Substitutions in a minibinder against flavin reductase

The target is a flavin reductase, an enzyme that reduces flavin cofactors. Its sequence, which may be one domain of the protein, is: MTVTAAARSQSGPRAGGAGPRARGRDRRALTHLASPVSVLTVSHRGRPHGTTVSTVTAVSREPLLLGACLRAGSSFAELAAAEGRFTVNVLDASQERIARWFADSARPDGDPQFAGLTQGTDPYTGAPLLHGALAHYTCRVFGTPRVGDHDVLLGQVTHTAVHDGDPLLSYAGGLFAGPLRPASAA

The starting design is a 65-residue minibinder: MSKNYKNETFEEFMARLDRYEARALSKGVSEEDVNKLFTAVSLADDGDLDDIDDVFDDYLGDDDD

Predicted structure:
């Protein structure tokens, strides 16, 4: 299971029409990994920034680590590395528009990016804390290993808050909002 | 020429997405396909999608160009 299998540095090319179209189909197939949607936030030198990810996962229990995949060269990855701390805002089912906003490459920089949003400040990171989220995790940057054309932003979790709600999920190329039903009730 | 939405507020952004959704539905695009067209929410910082206009063209590319 690779997010970036051979996109730019192909290994073992296939004959005929297996090139770019086959890689595109393979990448789209990975979207069948249903994933919670989160917004990562950071503030560096008084400038806040947020970005939507669907790749947050638990990595280690001791130390307590999570990880998120960010394209190499992402503005968030650079700011998080420079600041050393960031916040994970796990989105609630009601926050689909928030998810799209922080994925929009045309969104403004700095304070205007957060104008009109209901937010606070994470006292441990200085980053925006998006109200209404399902959970908030305060992180220290643990490392950013490069894997293929992405960096895995590793965060050591130092504080957590969990709230009532349902997750916002990414699946098969779309966003889906709860509520979830127990599998035994089917 | 791509439009410049750099100074767009969150409220203006929401209104723009509402207009695109309404236009897509009026052209017969299903709600499922609209959901996929607006999945500009990709893996973070994928960098391939600059704005919703480009996403719309990519997903509908065989239909009406």
């Amino acid at each position: 299971m690779t997010v970036t299998a051979a996109a730019r540095s192909q290994s073992g090319p296939r004959a005929g029409g297996a090139g770019p179209r086959a890689r595109g189909r393979d990448r789209r197939a990975l979207t069948h990994l249903a994933s919670p949607v989160s917004v990562l936030t950071v503030s560096h030198r008084g400038r806040p920034h947020g970005t939507t990810v669907s790749t947050v996962t638990a990595v280690s229990r001791e130390p307590l680590l999570l990880g998120a995949c960010l394209r190499a060269g992402s503005s968030f990855a650079e700011l998080a590395a420079a600041e050393g701390r960031f916040t994970v805002n796990v989105l609630d089912a009601s926050q689909e528009r928030i998810a799209r906003w922080f994925a929009d490459s045309a969104r403004p920089d700095g304070d205007p990016q957060f104008a009109g949003l209901t937010q606070g400040t994470d006292p441990y990171t200085g980053a925006p804390l998006l109200h209404g989220a399902l959970a908030h995790y305060t992180c220290r940057v643990f490392g950013t290993p490069r894997v293929g054309d992405h960096d895995v932003l590793l965060g050591q979790v130092t504080h957590t808050a969990v709230h009532d709600g349902d997750p916002l999920l990414s699946y098969a190329g779309g966003l889906f909002a709860g509520p979830l039903r127990p599998a035994s009730a089917a | 020429m791509s439009k410049n939405y750099k100074n767009e507020t969150f409220e203006e952004f929401m209104a723009r997405l509402d207009r695109y959704e309404a236009r897509a539905l009026s052209k017969g695009v299903s709600e499922e396909d609209v959901n996929k067209l607006f999945t500009a929410v990709s893996l973070a910082d994928d960098g391939d999608l600059d704005d919703i206009d480009d996403v719309f063209d990519d997903y509908l590319g065989d239909d009406d160009d």

The site includes a target helix bearing R97, I98, R100 and W101, the following loop from D104 to D109, and surfaces around T52, R71 and L175. The binder's first helix lies against the target helix, while its second reaches target G173 to L175. All structures and binding effects described here are computed, not measured. Each variant is made from and compared with the current lead, initially the starting design.

D45G removes a binder loop side chain that only grazes target L70. Predicted binding is essentially unchanged, and D45 stays. The glycine makes similarly faint contact with target R71, suggesting that the carboxylate contributes little here.

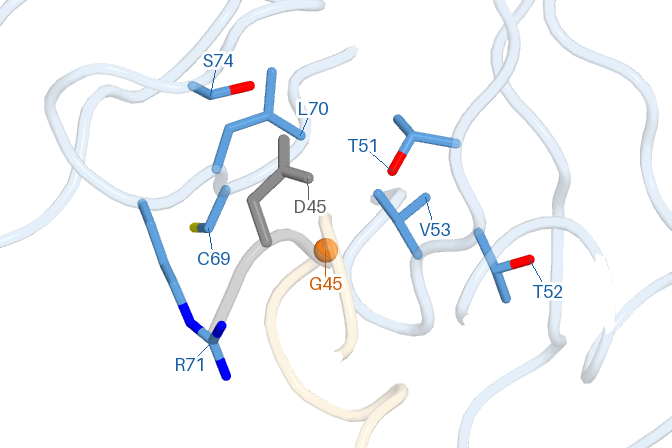
D45G near target L70 and R71, with the old side chain gray, the new one orange and target residues blue. The close-ups each come from a single predicted structure, whose polar contacts are dashed; the text counts only contacts that most of the models share.

D51S changes a binder loop residue that has no consistent target contact. The substitution is predicted to improve binding, and this variant becomes the current lead. The S51 backbone hydrogen-bonds to target S105, binder I52 meets target D104, and binder E8 no longer sits near that like-charged aspartate. Shedding a negative charge may help the loop settle beside target D104.

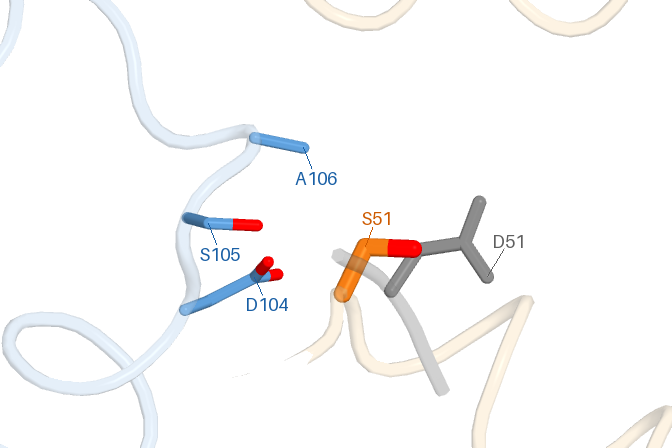
D51S beside target D104, S105 and A106.

F10Y adds a hydroxyl to a ring in the binder's first helix that nestles among target R97, I98, W101 and L117. It is computed to be unfavorable. Tyrosine keeps those neighbors, but binder T39 loses its hydrogen bond to the target G173 backbone. The largely nonpolar pocket may accommodate a hydroxyl poorly.

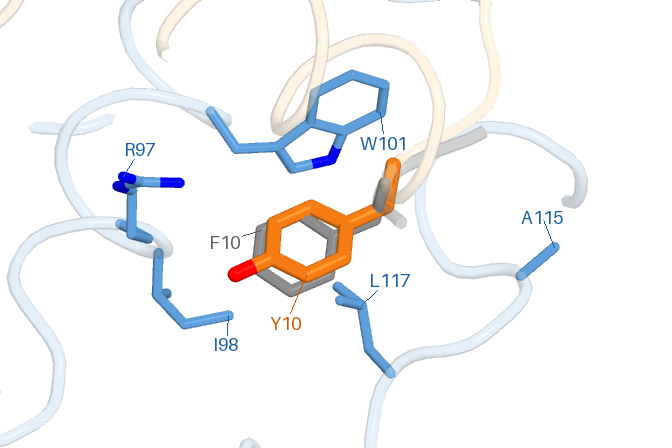
F10Y among target R97, I98, W101 and L117.

In the binder's second helix, L43N replaces a leucine resting against target L30. Computed binding stays about level, and leucine is retained. Asparagine just brushes target T31, so the L30 contact appears dispensable in this lead.

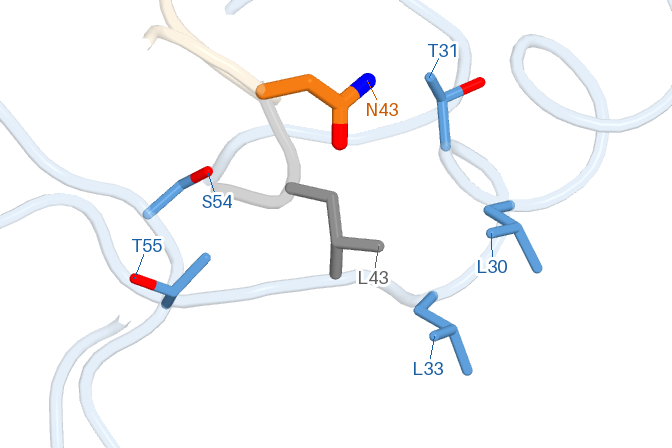
L43N near target L30 and T31.

D45T alters the binder's loop aspartate, now in glancing contact with target H150. It is predicted to impair binding. The threonine backbone hydrogen-bonds to H150, but the binder shifts and its N35 loses a backbone hydrogen bond to target R100. A side chain branched next to the backbone may distort this loop.

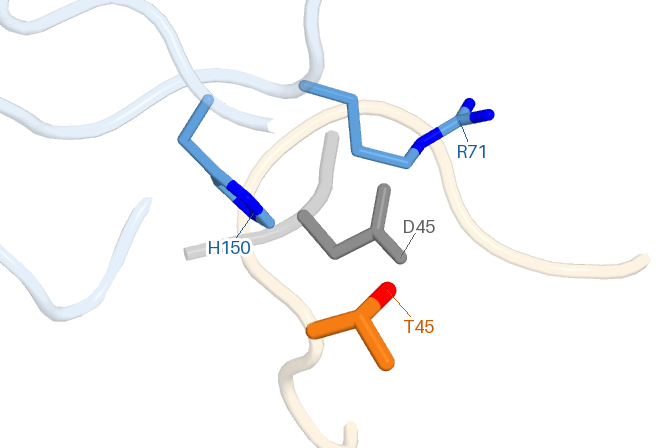
D45T with target R71 and H150.

F10R puts a charged chain in place of the binder ring lodged among target R97, I98, W101 and L117. The change is computed to be unfavorable. Arginine still meets W101 and L117 and hydrogen-bonds to the target A115 backbone, but loses R97 and I98 as the pose shifts. Together with tyrosine, this suggests a preference for a wholly nonpolar side chain.

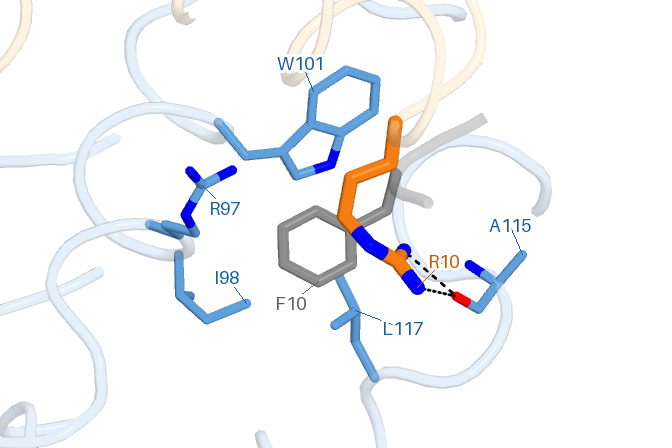
F10R with target W101, A115 and L117.

N35L replaces a second-helix asparagine that touches target G174 and hydrogen-bonds to target R100 and the L175 backbone. It is predicted to impair binding severely. The variant cannot be placed reliably on the target, so its contacts are unknown. Leucine is similar in size but lacks the amide, whose hydrogen bonds probably anchor this helix.

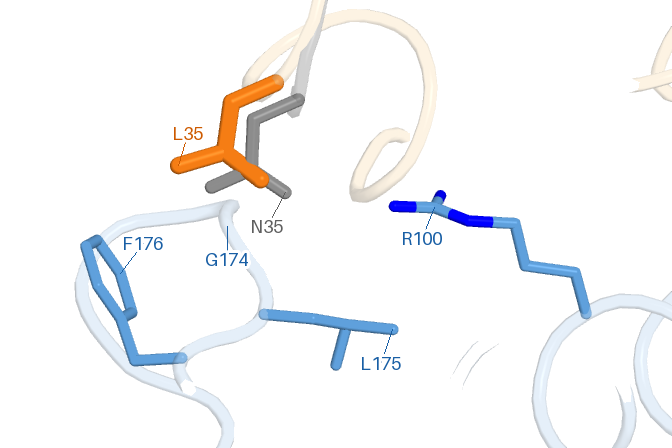
N35L laid onto the earlier design's pose, beside target R100, G174 and L175.

V41Y enlarges a second-helix residue lying against target T52 and S54. The computed effect is neutral, and valine stays. Tyrosine only skims target R100, which suggests that the valine's contacts are not essential.

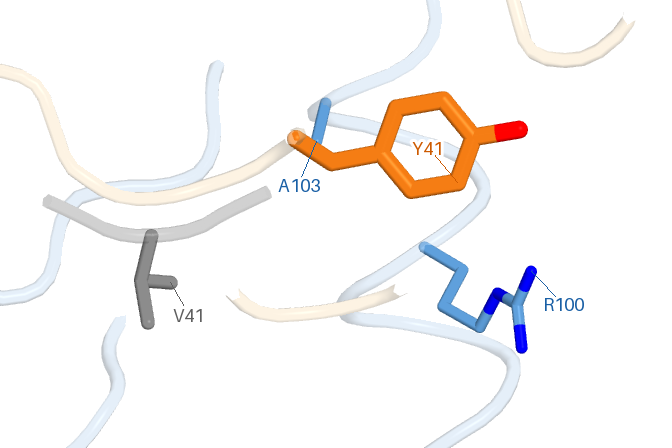
V41Y near target R100 and A103, with the old binder laid onto the new pose.

D48I removes a binder loop carboxylate that forms a salt bridge with target R71. This substitution is computed to be unfavorable. Isoleucine finds no lasting partner, and binder I52 loses contact with target D104. The missing charge pair is the likely cause.

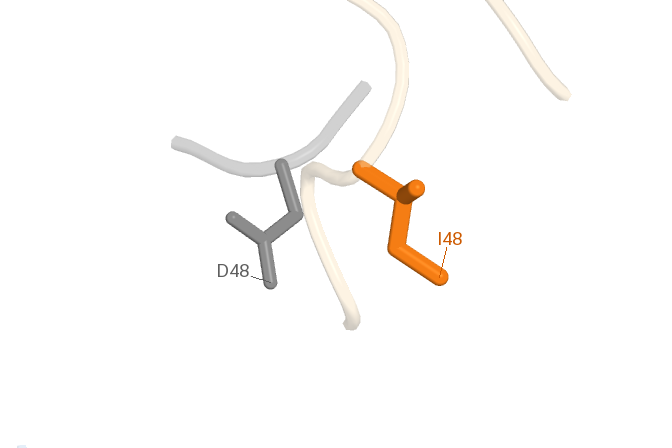
D48I, with the old binder laid onto the new pose and no target residue close enough to draw.

S42I replaces a small second-helix residue that scarcely reaches target S54. It is predicted to improve binding and is carried forward. Isoleucine fits against target T52, A99, A103 and L175, and binder V41 also meets A103. Filling this mostly nonpolar recess seems to outweigh losing the salt bridge between binder E21 and target R97.

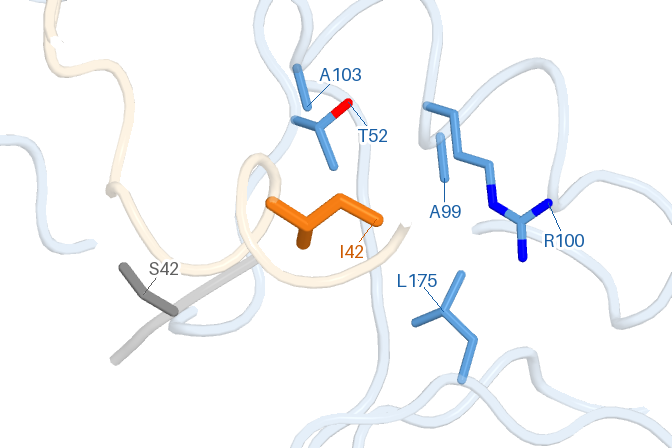
S42I among target T52, A99, A103 and L175, with the old binder laid onto the new pose.

D50I changes a binder loop residue whose backbone hydrogen-bonds to target S105. Computed to be favorable, it joins the current lead. I50 now bonds to S105 backbone to backbone, and binder D48 gains a hydrogen bond to target S75, while binder D46 loses one to target S74. The benefit may come from loop shape or reduced charge, since no new nonpolar contact appears.

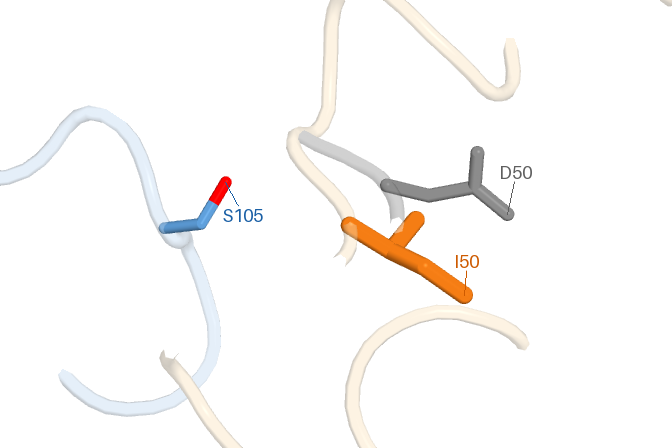
D50I beside target S105.

Y5H, F13M and I52H are made together. Beforehand, binder Y5 touches target A106, binder F13 lies against target R100, W101 and D104, and binder I52, in the third helix, contacts D104 and bonds to it through its own backbone. The combination is predicted to improve binding, and all three are kept. H5 retains A106, M13 meets target W101, D104 and R107, and H52 adds contact with R100 and a side-chain hydrogen bond to D104. That bond could help, but no substitution can be credited individually.

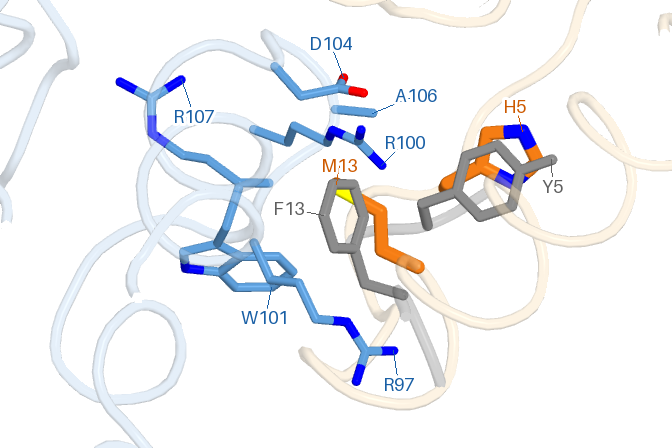
F13M and Y5H with target W101, D104, A106 and R107.

D48W replaces the binder aspartate that now both pairs with target R71 and hydrogen-bonds to target S75. It is computed to be strongly unfavorable. Tryptophan makes no stable contact, and binder G47 loses its backbone hydrogen bond to target R107. As with isoleucine, hydrophobic bulk apparently cannot stand in for the carboxylate.

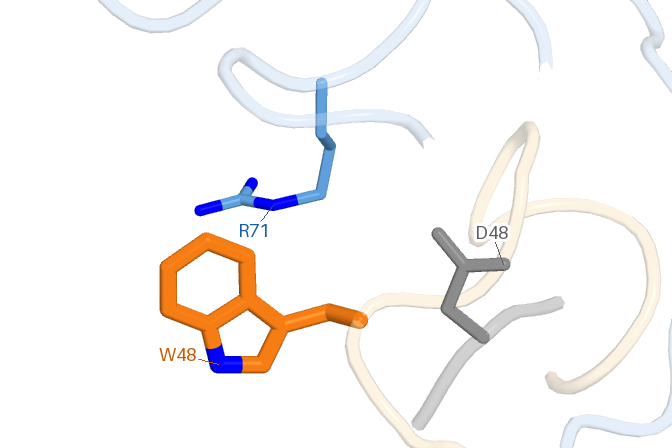
D48W near target R71, with the old binder laid onto the new pose.

Another variant combines M13I, F38Q and G47N. In the current lead, M13 touches target W101, D104 and R107, F38 leans on target R100, and the G47 backbone bonds to R107. Together the substitutions are predicted to impair binding greatly. I13 contacts target W101 and A106, Q38 stays on R100, and N47 adds hydrogen bonds to target T51, T52, F102 and S105. Binder K6, however, loses its links to target R107 and D109. The new bonds evidently do not compensate for what is disturbed, though the responsible substitution cannot be singled out.

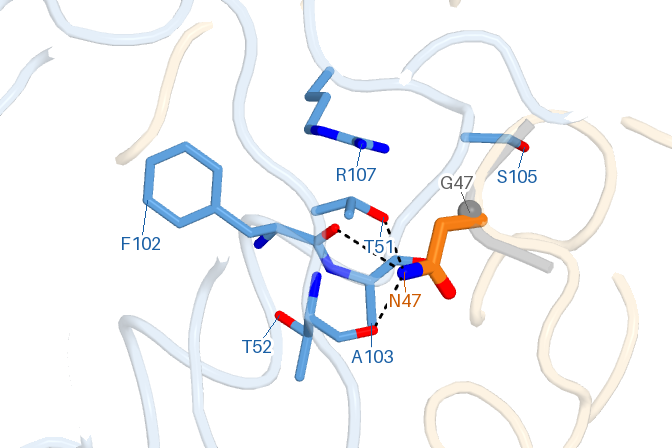
G47N among target T51, T52, F102, S105 and R107.

I42K introduces a charge where the binder's isoleucine sits against target T52, A99 and L175. The result is computed to be highly unfavorable. Lysine contacts target T52, A103 and L175 and hydrogen-bonds to target S54, which probably fails to repay the cost of burying its charge.

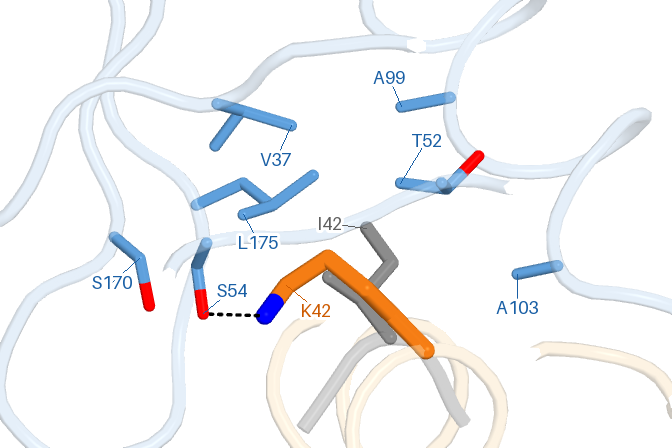
I42K among target T52, S54, A103 and L175.

F38W enlarges the second-helix ring resting on target R100. It is predicted to impair binding. Tryptophan rests on the same arginine, and the contacts do not explain the decline.

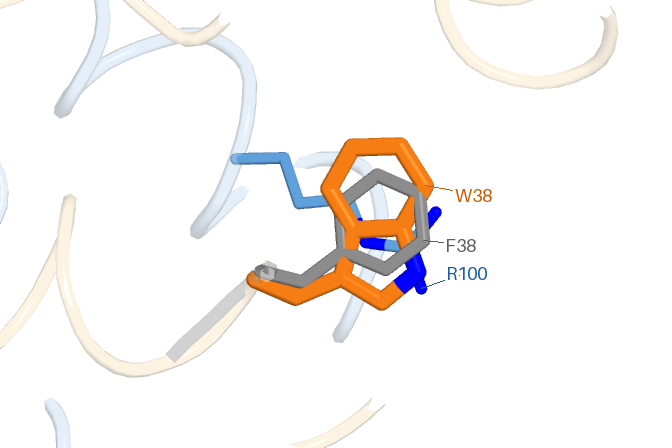
F38W beside target R100.

L43Q replaces the binder leucine, which now lies against target T31 and G173. This change is computed to be unfavorable. Glutamine only brushes those residues and target S54 and S170, while binder I42 loses target T52. Since asparagine is tolerated in an earlier lead, leucine may matter more once I42 is seated beside it.

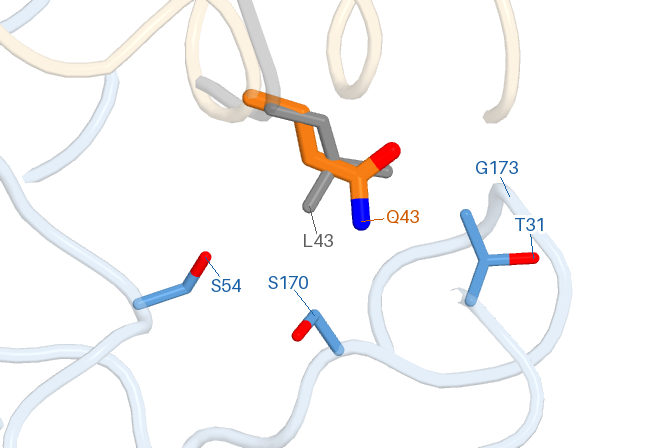
L43Q near target T31, S54, S170 and G173.

D45V changes the binder aspartate now loosely surrounded by target V53, T55, C69, L70, R71 and H150. It is predicted to impair binding sharply. Valine holds no consistent contact, and binder D46 loses its salt bridge with target R71. With glycine tolerated and threonine also disfavored, branching near the backbone is a plausible cause.

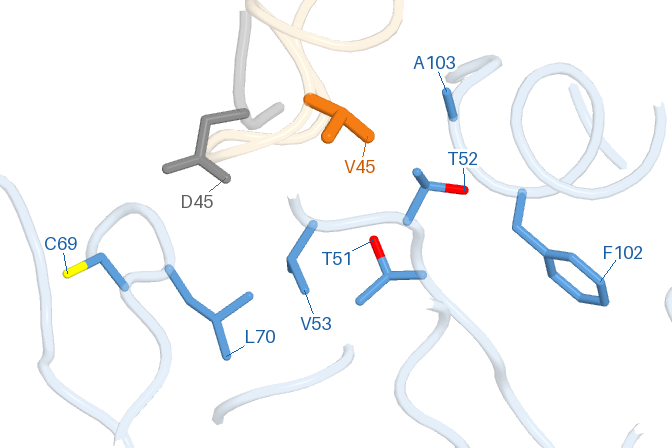
D45V near target V53, C69 and L70.

The best design overall carries Y5H, F13M, S42I, D50I, D51S and I52H. It is predicted to bind far better than the start, with a confidently modeled interface. Its sequence is: MSKNHKNETFEEMMARLDRYEARALSKGVSEEDVNKLFTAVILADDGDLISHDDVFDDYLGDDDD

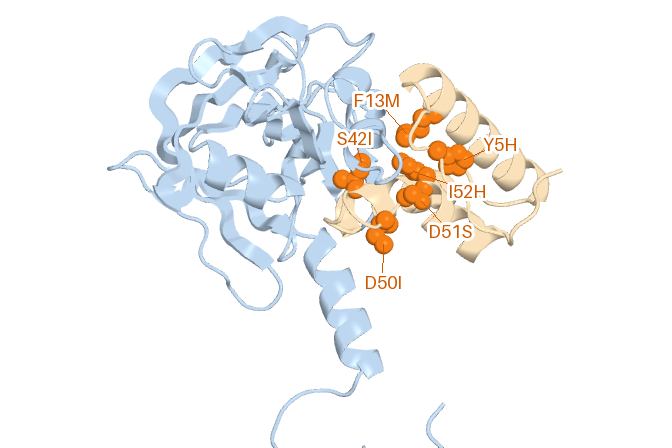
The final complex, with the target pale blue, the binder pale orange and side chains that differ from the start as orange spheres.

The predictions favor a binder with nonpolar anchors: phenylalanine at position 10 against target I98, W101 and L117, and isoleucine at 42 against target T52, A99 and L175, supported by binder F38 and L43. They also favor particular polar groups, with asparagine at 35 bonding to the target L175 backbone and aspartate at 48 engaging target R71 and S75. Uncharged I50 and S51 suit the binder loop whose backbone meets target S105, while binder H5, M13 and H52 are supported only as a set. The changes to avoid in the binder, by the same predictions, are a hydroxyl or positive charge at 10, a positive charge at 42, hydrophobic replacements at 35 or 48, tryptophan at 38, glutamine at 43, and threonine or valine at 45.